Redesigning the contact face of a three-helix minibinder, one design at a time

The target was a PTS EIIB type-3 domain-containing protein from Bacillota, part of the family of phosphotransferase systems that bring sugars into bacteria. The sequence used may be one domain of a longer protein.

Target sequence: MKILLACNLGMSTSLLVEKIKEEAKKKNIDAEVDAVPFDKVALSVNQTDILLLGPQVRYLVNKFKDQFGDKIPVIEAMNMSDYALLKADNILRDAMDLYNKKK

The starting binder was an 89-residue minibinder.

Starting design: GEDRREFRRLIEELFDATEEFNRMVEEGRGGDREAIRDYFRRYSRLLQRLLRLLRRRRREGEEVPEFYDAAIADAIIFMLRMARILRRR

Co-folded model of the target and the binder:
């Protein structure tokens, strides 16, 4: 599966991508994890199962659900505290819970 | 403890300001140079508070979690992006 993070990109995003990859390995989840600037999401939608928005672009959740919801099963904003403290286990858990509900 | 709560308040303020700025630009108000200058000043003050928090932890010999450095780097990156917008004609 593919997990895509969309935000302003920076050091927090880079570290978080790496930590989510590590958590997925620990849980035996075969996941490709990547990040893009929030204004470039449209270029990646055809291959994305889970789109996670950074807290800086949380206001785009409904817009992206309207635009991409028929192609991306899960579109959600990350919890601000989890993002800020790099809590990849919480972020991955919440994303997977939503993804499994869509089955 | 108290340093983690202060960090959390500062980073929440930074994310709220960033969301406001991104929404302003998305709504077509990215040409409002006075508003951009105000966001830049707000970010600068928040970055100074983060740096003071970091200096205090170092003076007290405390471990500095990596999310402190990440937050400071993010604030600097975003301020540089705002500065670039202010220089455009």
């Amino acid at each position: 599966m593919k997990i895509l993070l969309a935000c302003n990109l920076g050091m927090s995003t880079s570290l978080l991508v790496e930590k989510i990859k590590e958590e997925a390995k620990k849980k035996n989840i075969d996941a490709e994890v990547d990040a893009v600037p929030f204004d470039k999401v449209a270029l990646s939608v055809n291959q994305t199962d889970i789109l996670l928005l950074g807290p800086q672009v949380r206001y785009l959740v409904n817009k992206f659900k309207d635009q991409f919801g028929d192609k991306i099963p899960v579109i959600e904003a990350m919890n601000m505290s989890d993002y800020a403290l790099l809590k990849a286990d919480n972020i991955l858990r919440d994303a997977m819970d939503l993804y499994n509900k869509k089955k | 403890g108290e340093d983690r709560r202060e960090f959390r308040r500062l980073i929440e303020e930074l994310f709220d300001a960033t969301e406001e700025f991104n929404r302003m630009v998305e709504e077509g108000r990215g040409g409002d140079r006075e508003a951009i200058r105000d966001y830049f000043r707000r970010y600068s003050r928040l970055l100074q508070r983060l740096l003071r928090l970091l200096r205090r932890r170092r003076r007290e010999g405390e471990e500095v979690p990596e999310f402190y450095d990440a937050a400071i780097a993010d604030a600097i990156i975003f301020m540089l992006r705002m500065a670039r917008i202010l220089r455009r004609r």

Every structure and every binding effect described here was computed, and none was measured in a laboratory. Whether any of these proteins really binds is unknown.

In the starting model, the binder laid two of its helices on the target. On helix 1, Phe7, Ile11 and Phe15 faced the target's Leu85, Ala84 and a cluster around Pro55, Met80 and Tyr83. Further along, Asp16 and Glu19 paired with the target's Arg58, Asn22 hydrogen-bonded to Asn8, and Glu26 paired with Lys63. On helix 3, Phe67 covered Leu85 and Leu86, Ala70 sat on Met11 and Ser12, and Asp74 hydrogen-bonded around Ser12. Helix 2 stayed away from the target.

Each design below made its swaps in the current lead, which at first was the starting design. A design became the new lead only if its predicted binding was better.

Design 1. With R8E, I11L and F78Y, the binder was predicted to bind the target much less tightly, so the starting design remained the current lead. Arg8 and Ile11 sit on helix 1, where Arg8 had hydrogen-bonded to the target's Ser81 and Ile11 had rested on Ala84. Phe78, on helix 3, had only grazed Asn8. The model found no dependable placement for the new version, so its contacts could not be read. Reversing the charge at position 8 may have upset the contact with Ser81, but the three swaps cannot be separated.

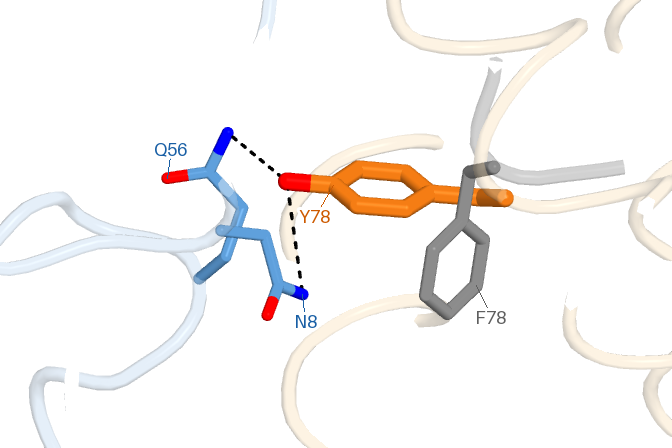
F78Y beside the target's Asn8 and Gln56, with the old side chain in gray, the new one in orange and the target's residues in blue. Here and below, any dashes link polar atoms that lie close in one sampled model; the description keeps to bonds found in a majority of the models.

Design 2. N22F and F78S: predicted binding deteriorated sharply against the current lead, which stayed in place. Asn22, on helix 1, had been a busy residue. Its side chain hydrogen-bonded to the target's Asn8 and to the backbone of Gln56, its own backbone hydrogen-bonded to Tyr59, and it also touched Phe38. Phe78 had made only marginal contact. No trustworthy pose emerged for the variant. A likely reason is that phenylalanine's side chain cannot form hydrogen bonds like those asparagine had made.

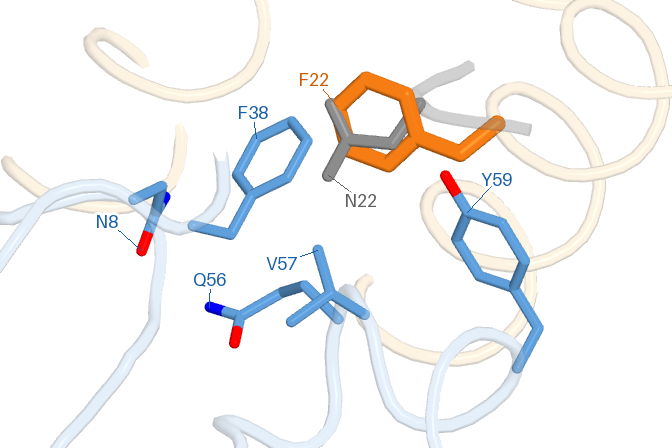
N22F near the target's Asn8, Phe38, Gln56, Val57 and Tyr59.

Design 3. Predicted affinity following F7Y, E26F and D74F turned out far lower, and the current lead was kept. Phe7 had covered the target's Leu85, and Glu26 had rested on Tyr59 while pairing with Lys63. On helix 3, Asp74 had used its side chain to hydrogen-bond to Ser12 and to the backbone of Met11 and Ser12. The modelled complex was too uncertain to show what replaced these contacts. The loss of Asp74's hydrogen bonds, which phenylalanine cannot make, is a plausible contributor.

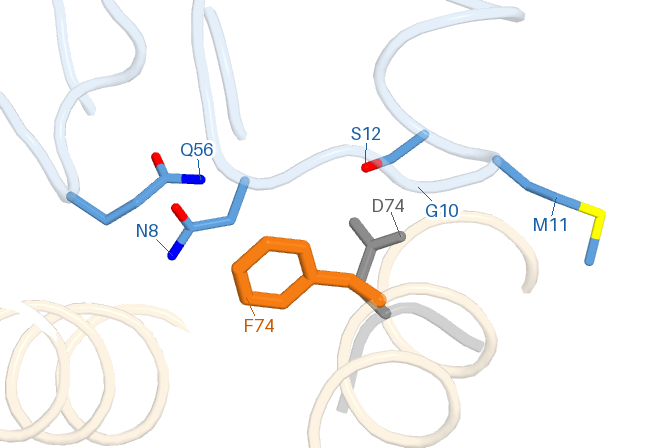
D74F near the target's Asn8, Gly10, Met11, Ser12 and Gln56.

Design 4. What happened to predicted binding with I11P, E12V and A70L was that it went down steeply, leaving the current lead unchanged. Ile11 and Glu12 are neighbors on helix 1, where they had touched the target's Ala84 and Met80 respectively. Ala70, on helix 3, had sat against Met11 and Ser12. The new arrangement could not be placed with confidence. Proline tends to disrupt a helix when put in its middle, so I11P may have disturbed the whole contact face, though the other two swaps could also have hurt.

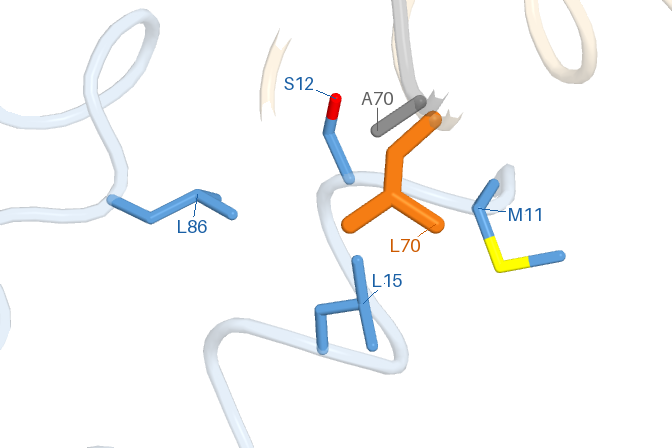
A70L, laid onto the earlier design's pose, near the target's Met11, Ser12, Leu15 and Leu86.

Design 5. The predicted grip of the variant carrying E12A, F78L and R81D loosened greatly, so the current lead did not change. Glu12 had rested on the target's Met80, and Phe78 had barely reached Asn8. Arg81, near the end of helix 3, had hydrogen-bonded through its side chain to the backbone of Leu9. No reliable pose was available for comparison. Aspartate is shorter than arginine and carries the opposite charge, so it probably could not replace that hydrogen bond.

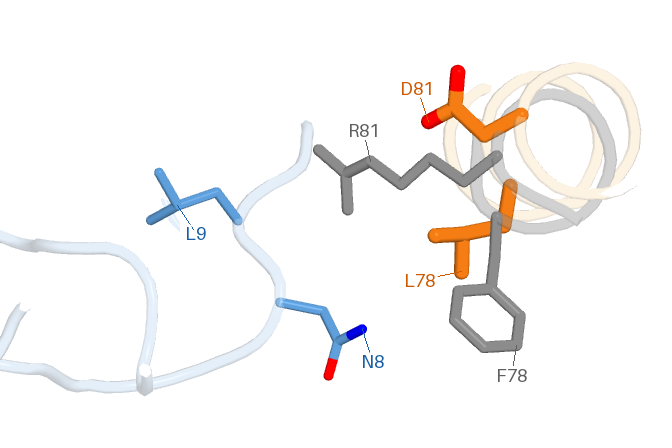
R81D and F78L, laid onto the earlier design's pose, near the target's Asn8 and Leu9.

Design 6. With E19N and F21M, the binder was predicted to bind much less tightly, and the starting design was still the current lead. Glu19, on helix 1, had formed a salt bridge with the target's Arg58, hydrogen-bonded to the backbone of Tyr59 and touched Gln56. Phe21 had no steady contact with the target, so any effect of F21M would have been indirect, perhaps through the binder's own packing. The variant's pose was unresolved, and the known contacts do not explain so large a drop.

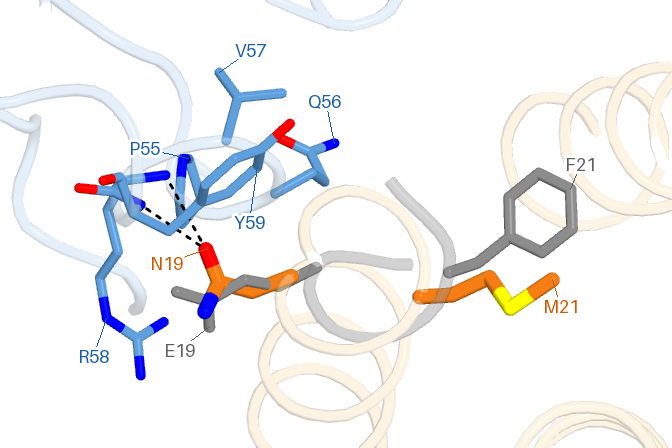
E19N and F21M near the target's Pro55, Gln56, Val57, Arg58 and Tyr59.

Design 7. E19N, R23Q and A71Q: predicted binding improved over the current lead, and this design took its place. Asn19 lost the salt bridge to the target's Arg58 but still touched Gln56, Arg58 and Tyr59, and its side chain hydrogen-bonded to the backbone of Arg58 and Tyr59. Gln23 stayed against Tyr59, as Arg23 had. On helix 3, Ala71 had only brushed Ser12, whereas Gln71 hydrogen-bonded to the backbone of Tyr83 and Ala84. Arg8 also settled against Ser81 and Leu85, while Glu66 lost its salt bridge with Lys19, and Asn22 and Ala73 each gave up a contact. The new hydrogen bonds from Gln71 may have helped, but no variant isolates them.

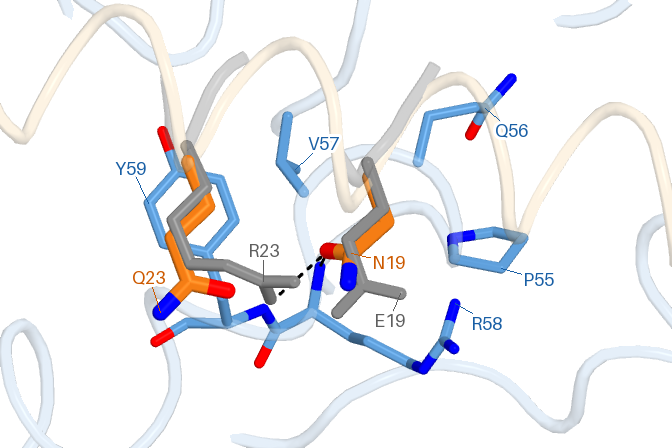
E19N and R23Q near the target's Pro55, Gln56, Val57, Arg58 and Tyr59.

Design 8. Predicted affinity following E26M and F67Y turned out about the same, so Design 7 remained the current lead. Met26 gave up Glu26's salt bridge with the target's Lys63 and its hydrogen bond to Tyr59, but it lay against both Tyr59 and Leu60. Tyr67, on helix 3, covered Leu85 and Leu86 just as Phe67 had. Glu66 regained its salt bridge with Lys19. Methionine's greasy contact may have made up for the lost charge pairing.

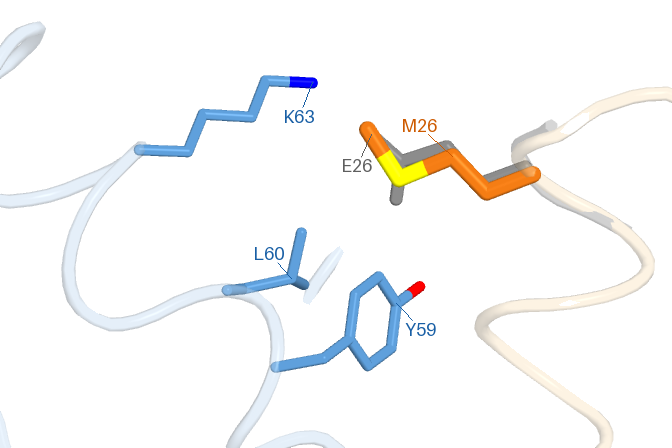
E26M near the target's Tyr59, Leu60 and Lys63.

Design 9. What happened to predicted binding with N19K and Q23L was that it went down by a large margin, and Design 7 stayed the current lead. Asn19 had hydrogen-bonded to the backbone of the target's Arg58 and Tyr59, while Gln23 had rested on Tyr59. The model gave no firm placement for their replacements. Lysine would bring a positive charge close to Arg58, and repulsion between the two is a reasonable suspicion. The part played by Q23L is unknown.

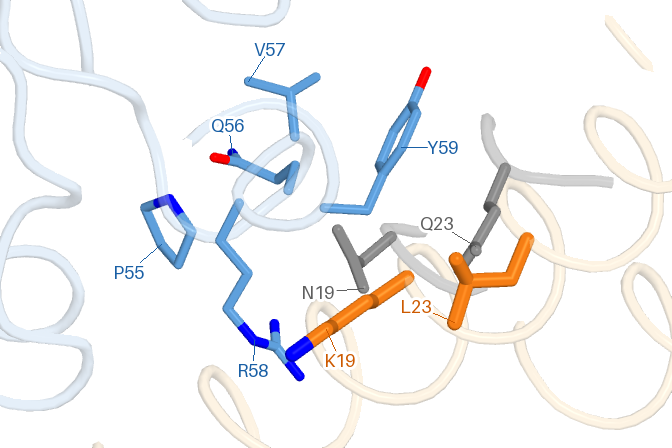
N19K and Q23L, laid onto the earlier design's pose, near the target's Pro55, Gln56, Val57, Arg58 and Tyr59.

Design 10. The predicted grip of the variant with E12K, Q23H and Q71K loosened greatly, so the current lead was unchanged. Glu12 had touched the target's Met80, Gln23 had lain on Tyr59, and Gln71 had hydrogen-bonded to the backbone of Tyr83 and Ala84. None of the new contacts could be assigned, because the pose was unreliable. Lysine is longer than glutamine and charged, so it may not have kept the hydrogen bonds at position 71, but the other swaps could matter as much.

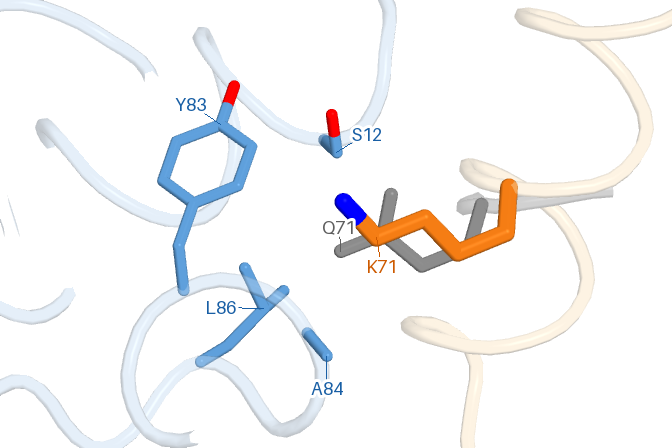
Q71K, laid onto the earlier design's pose, near the target's Ser12, Tyr83, Ala84 and Leu86.

Design 11. With N19L, A70T and D74V, the binder was predicted to bind the target far less tightly, and Design 7 was retained as the current lead. Asn19 and Asp74 had both used their side chains for hydrogen bonds, the first to the backbone of the target's Arg58 and Tyr59, the second to Ser12 and the backbone of Met11 and Ser12. Ala70 had rested on Met11 and Ser12. The variant had no settled pose. Leucine and valine side chains cannot hydrogen-bond, which probably cost the binder at one or both positions.

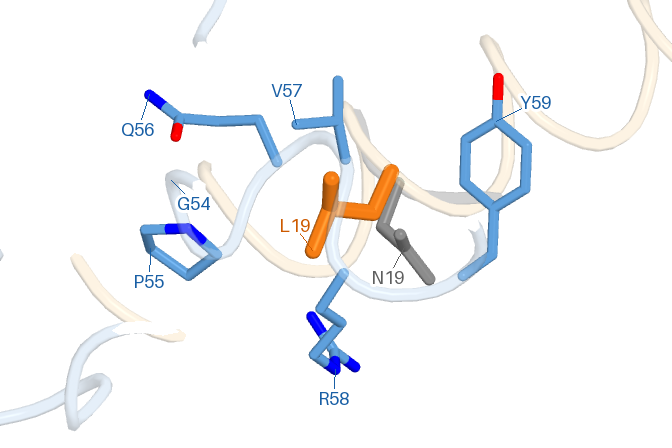
N19L, laid onto the earlier design's pose, near the target's Gly54, Pro55, Gln56, Val57, Arg58 and Tyr59.

Design 12. F15W and N22H: predicted binding deteriorated sharply against the current lead, which was kept. Phe15, in the middle of helix 1, had been surrounded by the target's Pro55, Gln56, Met80, Tyr83 and Ala84. Asn22 had kept its hydrogen bonds to Asn8, Gln56 and Tyr59. How the new side chains sat could not be determined. Both are larger than the ones they replaced, so crowding is a fair inference, though it cannot be pinned on either swap.

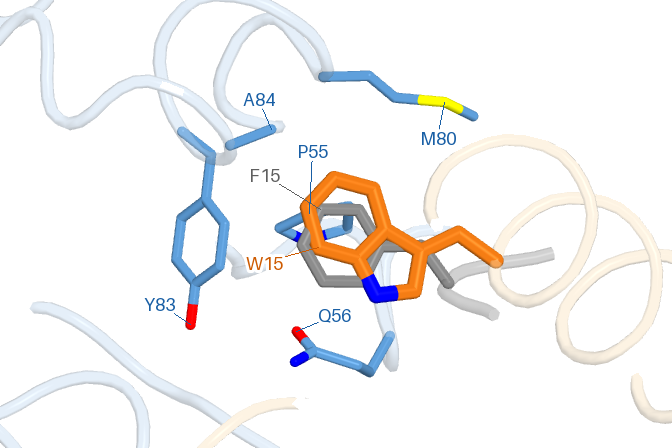
F15W near the target's Pro55, Gln56, Met80, Tyr83 and Ala84.

Design 13. Predicted affinity following D16E, F67K and D74M turned out far lower, and the current lead stayed as it was. Asp16 had formed a salt bridge with the target's Arg58, and Phe67 had covered Leu85 and Leu86. Asp74 had held its hydrogen bonds around Met11 and Ser12. Once more the pose was too doubtful to read. Methionine cannot replace aspartate's hydrogen bonds, which may explain part of the fall, but F67K also put a charge where a greasy ring had been.

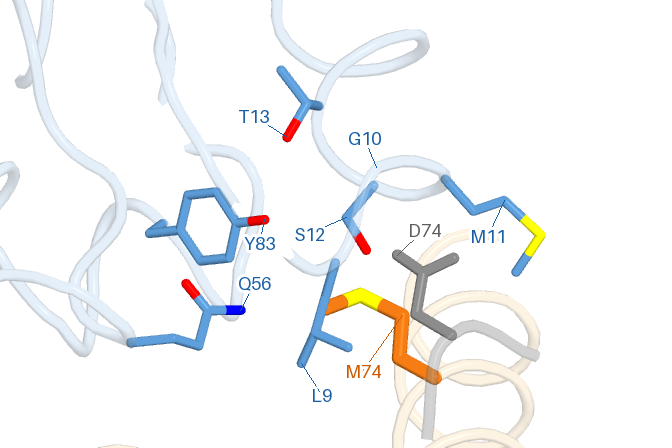
D74M near the target's Leu9, Gly10, Met11, Ser12, Thr13, Gln56 and Tyr83.

Design 14. What happened to predicted binding with E12M and A73H was that it went up, and this design became the current lead. Glu12 had touched only the target's Met80, while Met12 reached both Met80 and Ser81. On helix 3, Ala73 had scarcely met Met11, whereas His73 rested firmly against it. The larger area of contact is a likely reason for the gain, although the two swaps were not tested apart.

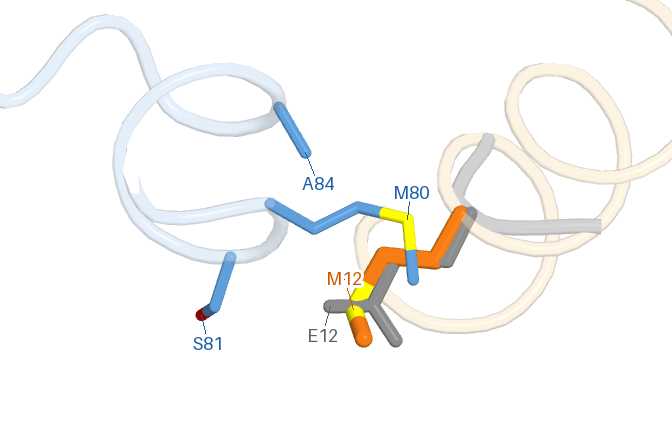
E12M near the target's Met80, Ser81 and Ala84.

Design 15. The predicted grip of the variant with T18A, E26G and S44R neither tightened nor loosened appreciably, so Design 14 remained the current lead. Ala18 still touched the target's Gln56, as Thr18 had. Gly26 lost the salt bridge with Lys63 and kept only a faint contact with Tyr59. Position 44, on helix 2, had no steady target contact before or after. The salt bridge to Lys63 may therefore have been worth little in the model.

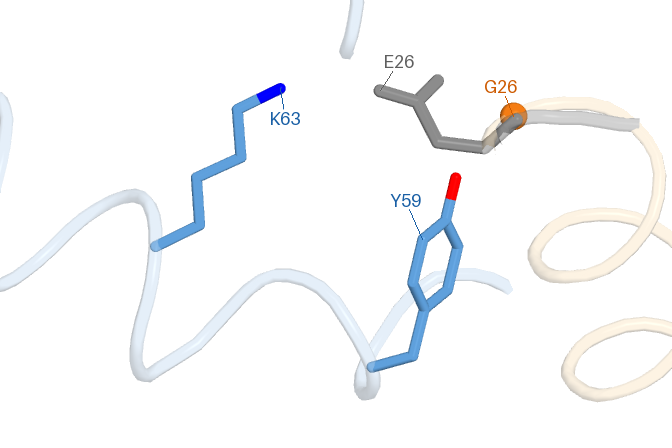
E26G near the target's Tyr59 and Lys63.

Design 16. With F7P and N19W, the binder was predicted to bind much less tightly, and the current lead was kept. Here the new contacts could be read. Pro7 had no steady contact, where Phe7 had covered the target's Leu85. Trp19 still lay on Gln56, Arg58 and Tyr59, but the hydrogen bonds of Asn19 to that stretch were gone. Arg8 came away from Ser81, and Glu66 from Leu15. Lost hydrogen bonds and lost greasy contact both fit the drop, and their shares cannot be told apart.

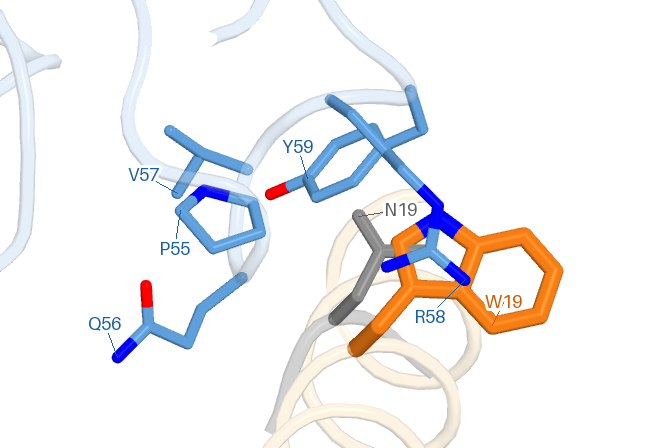
N19W near the target's Pro55, Gln56, Val57, Arg58 and Tyr59.

Design 17. R8Y, F15E and A70L: predicted binding deteriorated sharply against the current lead, which was still Design 14. Arg8 had rested on the target's Ser81 and Leu85, Phe15 had filled the space among Pro55, Met80, Tyr83 and Ala84, and Ala70 had touched Met11 and Ser12. No credible pose came back for the variant. Glutamate's charge is poorly suited to the largely greasy surroundings of position 15, which is a probable part of the cause.

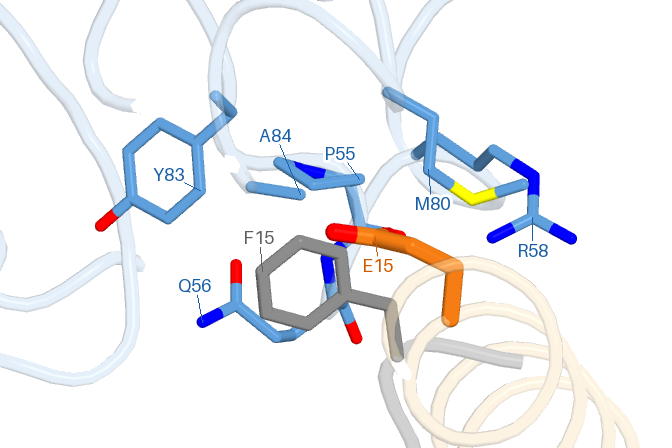
F15E, laid onto the earlier design's pose, near the target's Pro55, Gln56, Arg58, Met80, Tyr83 and Ala84.

Design 18. Predicted affinity following M12E and F67Y turned out about the same, so the current lead did not change. Glu12 still touched the target's Met80 and Ser81, and its side chain added a hydrogen bond to the backbone of Ser81. Tyr67 again covered Leu85 and Leu86, and Glu66 again paired with Lys19. The added polar contacts may have balanced the loss of methionine's greasy one.

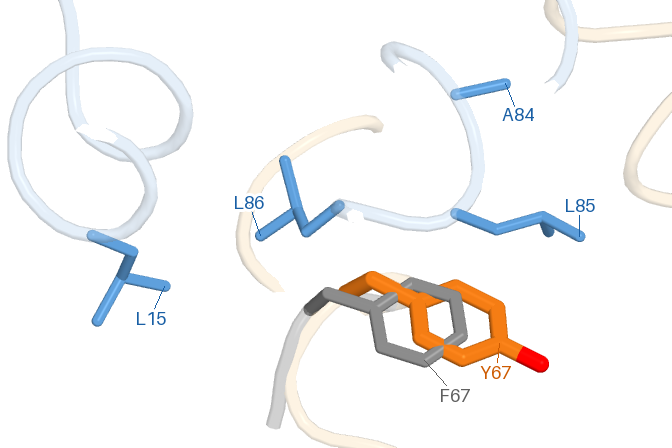
F67Y near the target's Leu15, Ala84, Leu85 and Leu86.

The best design overall was therefore Design 14, which carried E12M, E19N, R23Q, A71Q and A73H relative to the start. Its predicted binding was far better than that of the starting design, and its modelled interface was confident.

Final design: GEDRREFRRLIMELFDATNEFNQMVEEGRGGDREAIRDYFRRYSRLLQRLLRLLRRRRREGEEVPEFYDAQIHDAIIFMLRMARILRRR

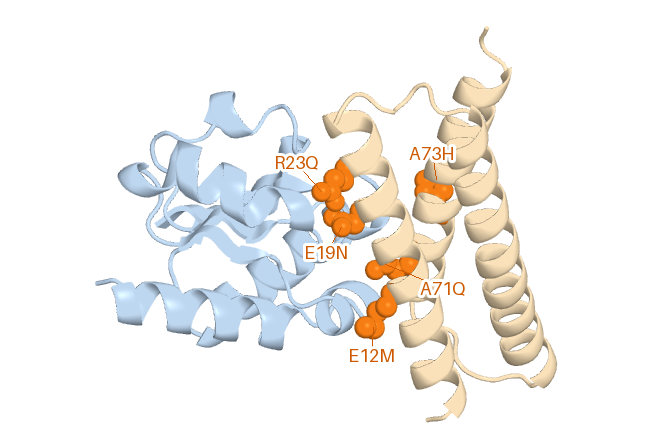
The whole final complex, with the target in pale blue, the binder in pale orange and the side chains that differ from the start as orange spheres.

What this target wants from a binder, as far as the predictions go, is a greasy ridge flanked by well-placed hydrogen bonds. Along helix 1, they favor phenylalanine at positions 7 and 15, facing the target's Leu85 and the cluster around Met80 and Tyr83. Every design that changed either one fell sharply, though always alongside other swaps. Position 67 on helix 3 wants an aromatic ring over Leu85 and Leu86. Tyrosine served about as well as phenylalanine there, while lysine appeared only in a design that fell.

The polar positions look more exacting. Asp74 is best kept for its hydrogen bonds around Met11 and Ser12, since phenylalanine, valine and methionine all featured in much weaker designs. Asn22 likewise seems worth keeping, as neither phenylalanine nor histidine came through. At position 19, asparagine belongs to the best design, but lysine, leucine and tryptophan each came with a large drop. Gln71 is favored for reaching the backbone of Tyr83 and Ala84. Ala70 is best left small, because leucine and threonine appeared only in designs that fell.

Other positions allow more freedom. Position 12 accepted methionine or glutamate, and position 26 accepted glutamate, methionine or glycine. Histidine at position 73 came with a gain, but its own share is unknown.

The predictions advise against proline within helix 1, charge at position 15, and greasy side chains in place of Asp74 or Asn22. Most of these lessons rest on swaps made together, so testing them one at a time would be the natural next step.